Student: The target is a DUF6129 domain-containing protein from Methylococcaceae: MALTTEAIEQIRGQLETEATAAQHLAALRQAFPGLSMTRCDASDIDTETPVLETARFNLYLLDAADHCAHVTADPSRATGLILAEKAKGAVK

The starting antibody Fv, numbered sequentially along each chain, is: VH: QVQLVQSGAEVKKPGSSVKVSCKASGGTFTTYYTHWVRQAPGQGLEWIGRIRPLDGTTNYNQKFKGRATITADKSTSTAYMELSSLRSEDTAVYYCARRSRSHIFLLSYWGQGTLVTVSS VL: QIQLTQSPSSLSASVGDRVTITCSASSSNMFVYWYQQKPGKAPKAWIYYTSNLESGVPSRFSGSGSGTDYTLTISSLQPEDFATYYCQQADGSIYTFGGGTKVEIK

Folding the sequences together gives this model.
């Protein structure tokens, strides 16, 4: 299931509210039930480029439409997302 | 290329503790988690926990919380897993593992394993 | 904590057979990873992001799945494929392995 640019901004707004990473992921699963999702800490995905950054989180999109899944910057190609929580002290 | 070399086999009595080491070379030690996974004879893989040596952050399988302690020594690029109050069902090969830079969540590098035998 | 249930726990097959191993998750819409392990050896990373083959893995292997159900398939079993296969997932900072599927010579 693809994402729109509007969906990315909706996700940004959600991630800027006060909630735990687990609560945010649960809300994202409800909002986008066709996407594969997981969460991790930012150091688990340090070599990839996020599509969106907030004070507490980085968001990554995965395109797995064929057998060659990769991180993508293009929301229209997204089949999954990864929510990464930044370490304490990375917050302004 | 990352290499993980573990300490040798141990024979322990019930109620005692064991501390297994995992020395890393050929890559960055401090910023990547070192994971610990065990495998009892004839059984499957069981994740114990992990440590990020840079700041000492740990995460544990709830089953092992209170018995497992994972630590790291940055000066020697060595991670440790200590399991206390040993029982016969703790007899297993204990592995350390970590991911490559290219794939998240995939444990690409594994130590050779350390057999810990718990018997009277 | 997410649980992974592999099926079957073991199977016997002949060289040339098509083999399918399943991994069922207690939570849906995740990524699944697979490992191959031979006796006396550490596991080897095999498949990542559900369907991507690790470098050096023969093209007869494939992974697929969505929702709660994921599979590893070997299209034509070879002698070197007799091993135990484990699925794995990570959610947050917690990793979980399936119970394994042992593929044996018939």
């Amino acid at each position: 299931m693809a994402l729109t640019t509007e969906a990315i901004e909706q996700i940004r707004g959600q991630l800027e509210t006060e909630a735990t990473a687990a609560q945010h992921l649960a809300a994202l699963r409800q909002a986008f039930p066709g996407l594969s999702m997981t969460r991790c800490d930012a150091s688990d995905i340090d070599t990839e480029t996020p599509v969106l950054e907030t004070a507490r989180f980085n968001l990554y999109l995965l395109d797995a439409a064929d057998h060659c899944a990769h991180v993508t910057a293009d929301p229209s190609r997204a089949t999954g997302l990864i929510l990464a929580e930044k370490a304490k002290g990375a917050v302004k | 290329q990352v290499q993980l070399v573990q300490s040798g086999a141990e024979v322990k009595k019930p109620g005692s503790s064991v501390k297994v080491s995992c020395k890393a070379s050929g890559g960055t030690f401090t910023t990547y988690y070192t994971h610990w996974v065990r495998q009892a004879p004839g059984q499957g893989l069981e994740w114990i926990g992990r440590i990020r040596p840079l700041d000492g952050t740990t995460n544990y399988n709830q089953k092992f919380k209170g018995r497992a302690t994972i630590t790291a020594d940055k000066s020697t690029s060595t991670a440790y897993m200590e399991l206390s109050s040993l029982r016969s069902e703790d007899t297993a090969v204990y592995y350390c593992a970590r991911r490559s830079r290219s794939h998240i969540f995939l444990l690409s590098y594994w130590g050779q394993g350390t057999l810990v035998t718990v018997s009277s | 904590q997410i649980q992974l249930t592999q099926s079957p726990s073991s199977l016997s097959a002949s060289v040339g057979d098509r083999v399918t191993i399943t991994c069922s998750a207690s939570s849906s819409n995740m990524f699944v990873y697979w490992y191959q392990q031979k006796p006396g050896k550490a596991p080897k990373a095999w498949i990542y992001y559900t369907s991507n083959l690790e470098s050096g893995v023969p093209s007869r292997f494939s992974g697929s799945g969505s929702g709660t159900d994921y599979t590893l398939t070997i299209s034509s079993l070879q002698p070197e494929d007799f091993a135990t296969y484990y699925c794995q997932q990570a959610d947050g900072s917690i990793y979980t392995f399936g119970g394994g599927t042992k593929v044996e010579i018939k």

Tutor: The structures and binding effects we discuss are all computed predictions, not experimental findings.

Student: Is the heavy Y32->G/heavy S108->A mutant predicted to bind less or more avidly than the start?

Tutor: About equally, so the start remains our working design. Heavy Y32 in CDR-H1 only grazes target D46 and T47, and heavy S108 in CDR-H3 has no stable contact. Neither replacement engages the target, but there seems little to lose.

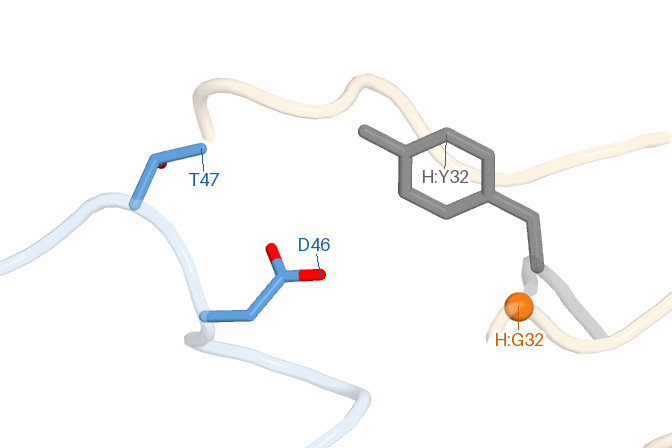
Heavy Y32->G near target D46 and T47, with the old side chain gray, the new one orange and target residues blue. Each close-up shows one of several predicted models, with close polar atoms joined by dashes; the discussion ignores those that don't recur across predictions.

Student: Does light N29->V impair predicted binding?

Tutor: No, it stays about level, and the change is not kept. This CDR-L1 position loses its backbone hydrogen bond to target R29. New contacts, light F31 with target A69 and light D91 with target T38, may compensate.

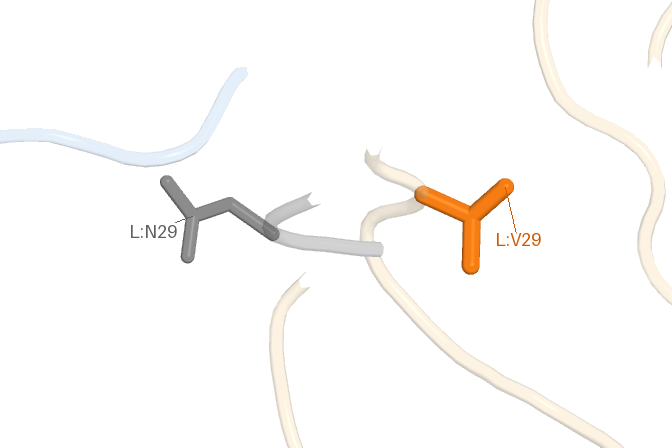
Light N29->V, with the old binder laid onto the new pose.

Student: Suppose I claim that heavy S102->R makes a better binder. Do you agree?

Tutor: I agree, it is predicted to bind better, and it becomes the working design. In CDR-H3, the serine brushes target E48 while the arginine has no lasting partner, so direct contacts don't explain the gain. Elsewhere, heavy F105 reaches target I82 and light D91 forms a salt bridge with target R39, though heavy R99 and R101 lose contacts.

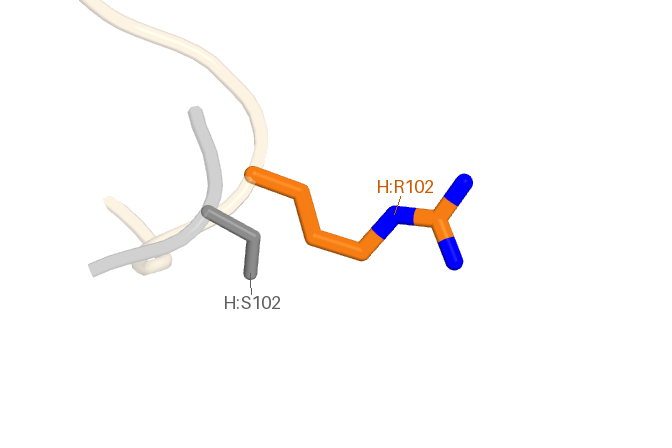
Close-up of heavy S102->R.

Student: Does heavy R50->G compromise binding relative to that design?

Tutor: Yes, severely, in the model. Heavy R50 in CDR-H2 pairs its positive charge with target D44. Glycine has no side chain to make that salt bridge, and the pose shifts, taking heavy F105 off target T38 and I82.

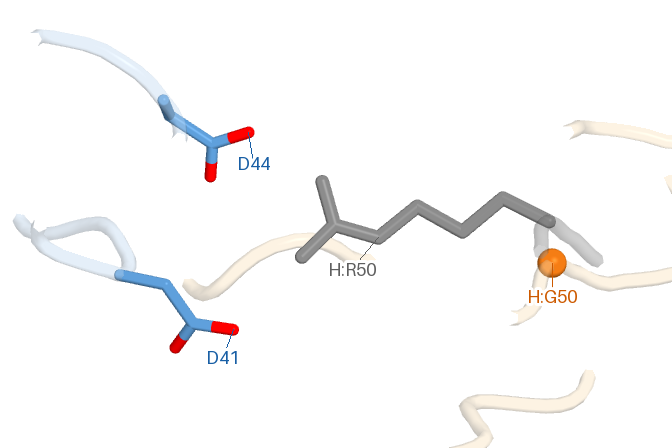
Heavy R50->G with target D41 and D44.

Student: Does the heavy F105->S/light D91->S mutant bind less or more avidly?

Tutor: Far less avidly, by prediction. The ring of heavy F105 in CDR-H3 lies against target T38, C40 and I82, whereas serine only skims target D44. Light S91 in CDR-L3 loses the salt bridge to target R39, and the binder moves. Either loss could be responsible.

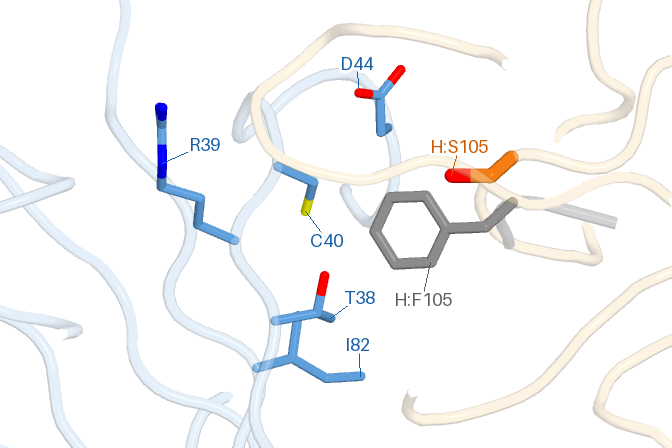
Heavy F105->S with target T38, R39, C40, D44 and I82.

Student: Does heavy F105->Y/light A90->L impair binding?

Tutor: Yes, predicted binding is greatly impaired. Tyrosine keeps target C40 but exchanges T38 and I82 for D44. In CDR-L3, leucine loses the backbone hydrogen bond from light A90 to target T38. The added bulk may fit poorly at either position.

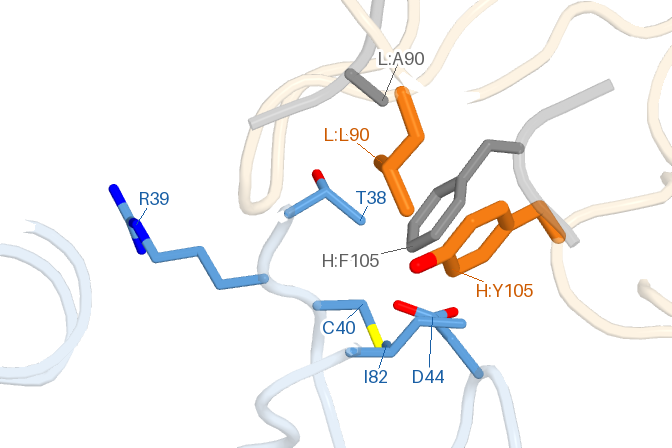
Heavy F105->Y/light A90->L with target T38, C40, D44 and I82.

Student: Claim: light M30->Q/light F31->H binds better than the working design. Agree or disagree?

Tutor: Disagree; it is expected to bind far worse. Light F31 in CDR-L1 covers target S36, M37, T38, L62 and G80. The smaller, more polar histidine hydrogen-bonds to S36 but covers only S36 and L62. Glutamine, like the methionine before it, makes only glancing contact, and the pose shifts. Lost packing is a plausible cause, though the changes aren't separated.

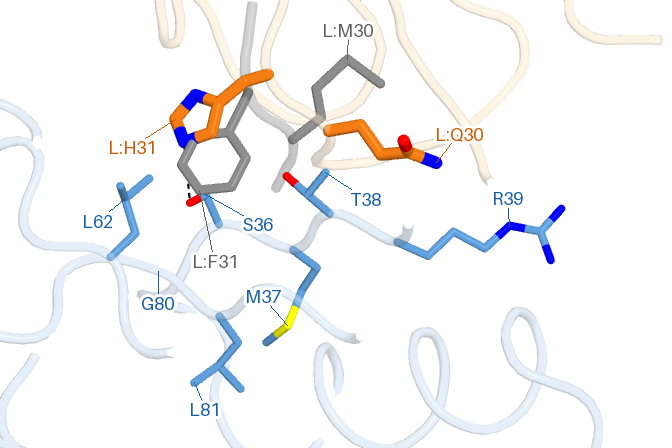
Light M30->Q/light F31->H with target S36 to R39, L62 and G80.

Student: Does heavy R50->N/light M30->L compromise binding?

Tutor: No, its predicted binding roughly matches the working design, which stays. The salt bridge to target D44 disappears again, while light L30 gains a backbone hydrogen bond to target S36. That bond may compensate, or asparagine may be better tolerated than glycine. The bridge is apparently not indispensable.

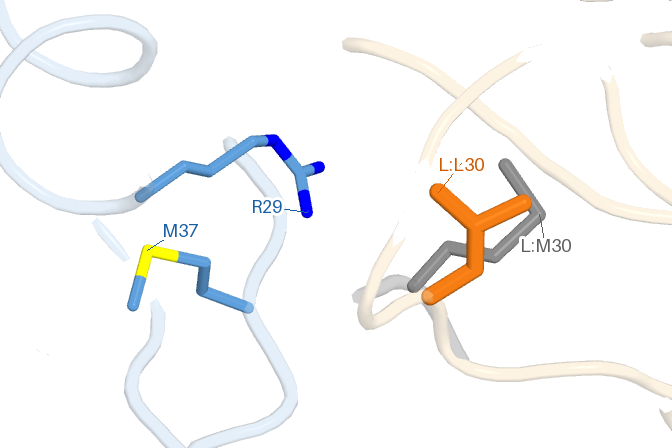
Light M30->L with target R29 and M37.

Student: Is binding less or more avid with heavy F105->W?

Tutor: Less avid, the model says. Tryptophan retains target T38 and C40 but meets D44 instead of I82. The pose shifts and light N29 loses hydrogen bonds to target R29 and P33, suggesting that the larger ring displaces the binder.

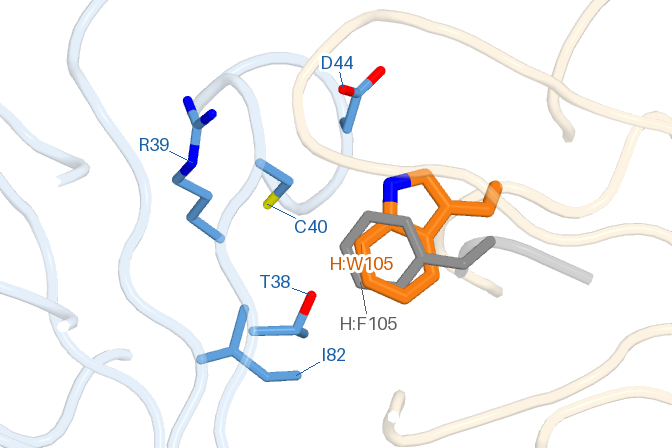
Heavy F105->W with target T38, C40, D44 and I82.

Student: Does light N29->F impair binding?

Tutor: Yes, modelled binding is impaired. In the working design, light N29 hydrogen-bonds with target R29, P33 and M37. Phenylalanine keeps none of these, and the binder shifts. The asparagine does more here than in the starting design, which may explain why valine is tolerated there.

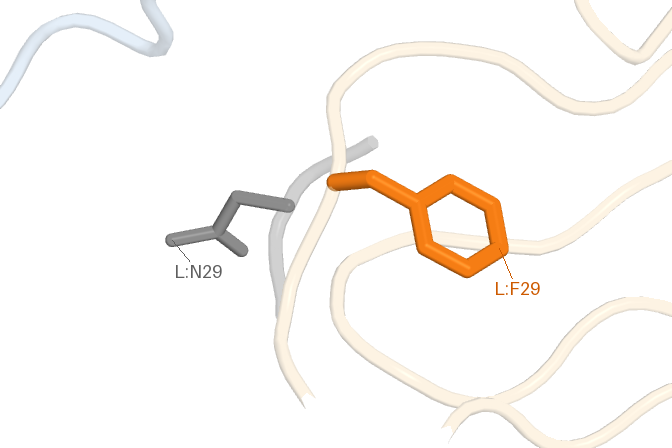
Light N29->F, with the old binder laid onto the new pose.

Student: Would you agree that the heavy R52->N/light F31->L mutant is a better binder?

Tutor: No, it is predicted to be far worse. Heavy R52 in CDR-H2 normally makes a salt bridge with target D41 and a hydrogen bond with S43, while light F31 rests on the target's strands. The mutant cannot be placed reliably, so its contacts are unknown.

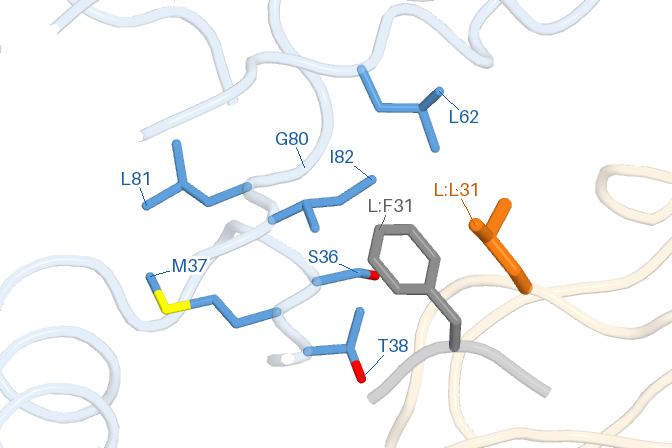
Light F31->L with target S36, M37, T38, L62 and G80 to I82.

Student: Does heavy R52->Y alone compromise binding?

Tutor: Yes, computed binding falls sharply. Tyrosine still leans on target S43 but loses both the hydrogen bond to it and the salt bridge to target D41, and the pose changes. Bulk seems a poor substitute for charge beside this acidic stretch.

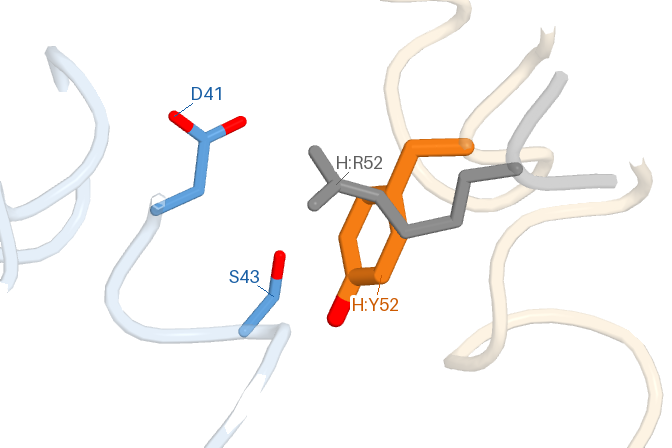
Heavy R52->Y with target D41 and S43.

Student: Does heavy R50->S/light S27->T bind less or more avidly?

Tutor: Much less avidly, in the prediction. Heavy S50 cannot form the salt bridge to target D44, and light T27 in CDR-L1 gives up a faint contact with target R29. As with glycine at heavy 50, the pose shifts and heavy F105 leaves target T38 and I82, so I suspect the heavy change.

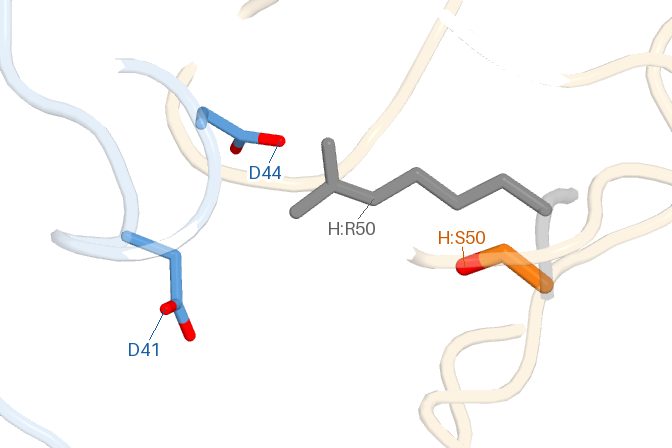
Heavy R50->S with target D41 and D44.

Student: Is binding impaired by heavy R52->K/light Y49->N?

Tutor: Yes, it is predicted to weaken. Lysine preserves the bonds to target D41 and S43, though not the packing on S43. In CDR-L2, light Y49 sits against target L62 and A69, while asparagine scarcely reaches A69. Losing that hydrophobic cover may matter, but light N29 also loses bonds, and neither change is isolated.

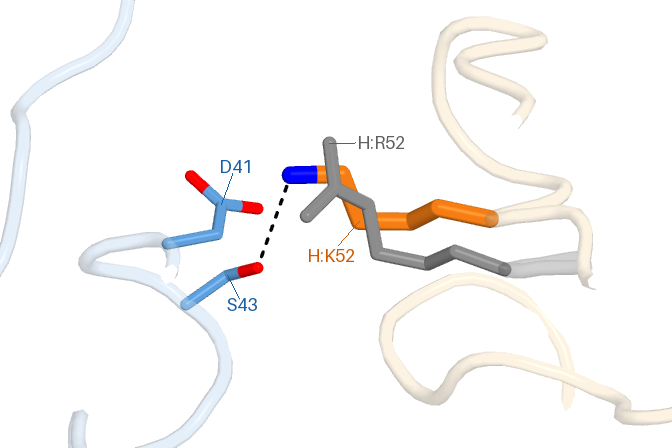
Heavy R52->K with target D41 and S43.

Student: Claim: light N29->H/light N52->T improves on the working design. Agree or disagree?

Tutor: Disagree; its modelled binding is worse. Histidine loses the hydrogen bonds to target R29, P33 and M37. Threonine in CDR-L2 trades packing on target A69 for a hydrogen bond to the backbone of target H67. The resemblance to light N29->F points tentatively to the histidine.

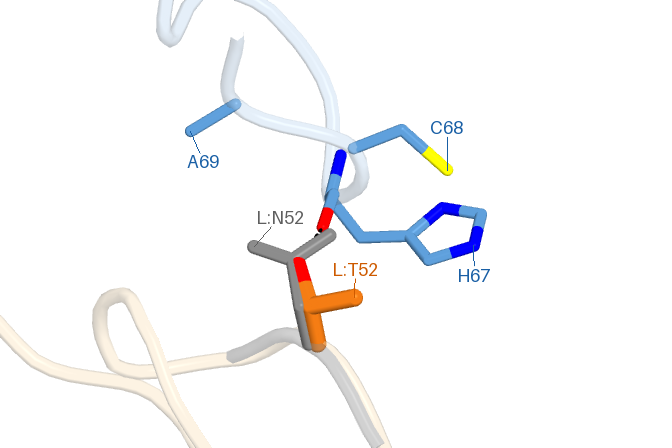
Light N52->T with target H67, C68 and A69, the old binder laid onto the new pose.

Student: Does heavy L54->K/light M30->Q compromise binding?

Tutor: No, it is a predicted improvement, and both changes enter the working design. Where methionine only grazes the surface, light Q30 hydrogen-bonds to target R29 and the backbone of M37. Heavy 54 in CDR-H2 has no stable contact before or after, although lysine's charge may suit the acidic target. Heavy Y33 and R52 also release target D41 and form new bonds with S43. Glutamine has the visible gains, but it also appears in the much weaker mutant with light H31, so the credit is uncertain.

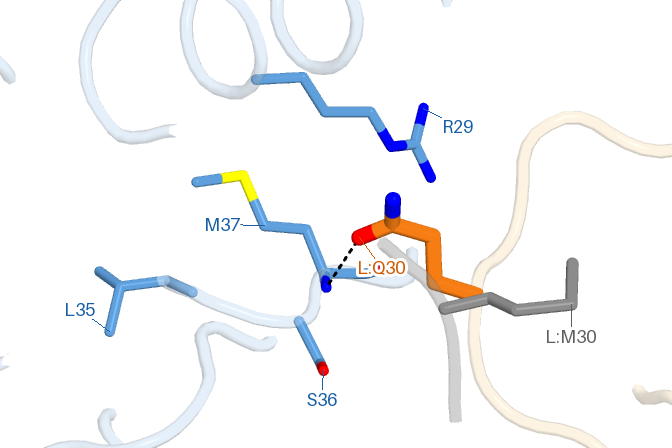
Light M30->Q with target R29, L35, S36 and M37.

Student: Does the light F31->W mutant bind less or more avidly than this working design?

Tutor: About equally, by prediction, so it is not adopted. Tryptophan keeps phenylalanine's contacts with target S36, T38 and L62 and adds G80 and I82. The broader coverage alone brings no clear benefit.

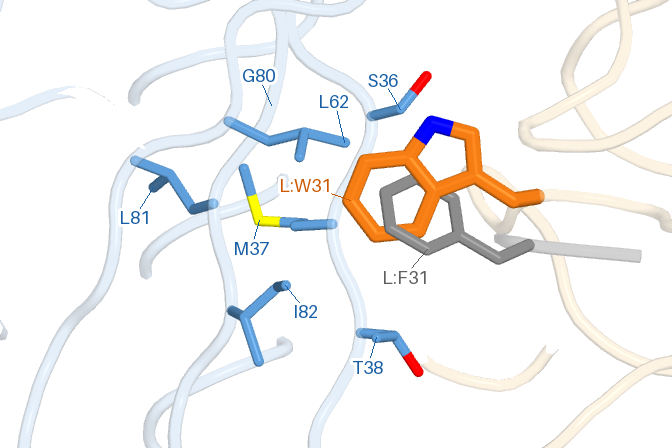
Light F31->W with target S36, T38, L62, G80 and I82.

Student: Does heavy F105->Q/light F31->W impair binding?

Tutor: No, it improves predicted binding, and both changes are kept. Heavy F105 presses on target C40, D44 and I82, whereas glutamine only brushes R39, C40 and D44. Light W31 extends phenylalanine's packing to target M37 and I82, and hydrogen-bonds to S36 and, through its own backbone, T38. Heavy I104 also reaches target I82. Since tryptophan alone is neutral, glutamine appears to help in its company, perhaps by giving the large ring room to settle.

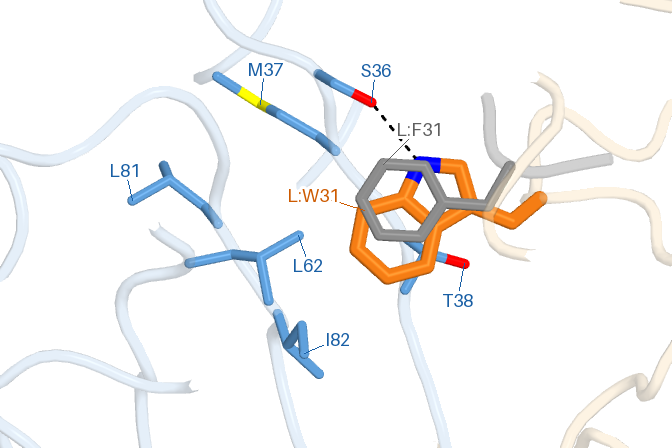
Light F31->W with target S36, M37, T38, L62 and I82.

Student: Which design is best overall?

Tutor: The one carrying heavy L54->K/heavy S102->R/heavy F105->Q/light M30->Q/light F31->W. It has a confidently modelled interface and is predicted to bind far better than the start: VH: QVQLVQSGAEVKKPGSSVKVSCKASGGTFTTYYTHWVRQAPGQGLEWIGRIRPKDGTTNYNQKFKGRATITADKSTSTAYMELSSLRSEDTAVYYCARRSRRHIQLLSYWGQGTLVTVSS VL: QIQLTQSPSSLSASVGDRVTITCSASSSNQWVYWYQQKPGKAPKAWIYYTSNLESGVPSRFSGSGSGTDYTLTISSLQPEDFATYYCQQADGSIYTFGGGTKVEIK

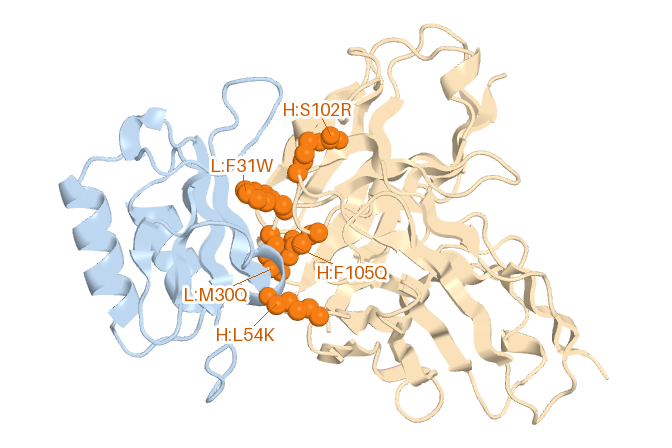
The final complex, with the target pale blue, the binder pale orange and side chains that differ from the start as orange spheres.

Student: What does this target want from a binder?

Tutor: The predictions favor positive charge facing its acidic stretch: in the final design, heavy R50 pairs with target D44 and heavy R52 with target D46. Light D91 supplies the opposite charge for target R39. They also favor aromatic or hydrophobic cover, with light W31 across the strands, light Y49 on target L62 and A69, and heavy I104 on target I45 and I82. The polar amides of light N29 and Q30 suit the region around target R29 and R39. Heavy K54 and R102 come with gains despite lacking stable contacts.

The predictions disfavor glycine or tyrosine in place of heavy R50 and R52 respectively, rings at light 29 and tryptophan at heavy 105. Paired changes also cast doubt on serine at heavy 50, serine or tyrosine at heavy 105, and smaller residues at light 31 or 49. Finally, they favor choosing heavy 105 and light 31 together, with glutamine at the first when tryptophan occupies the second.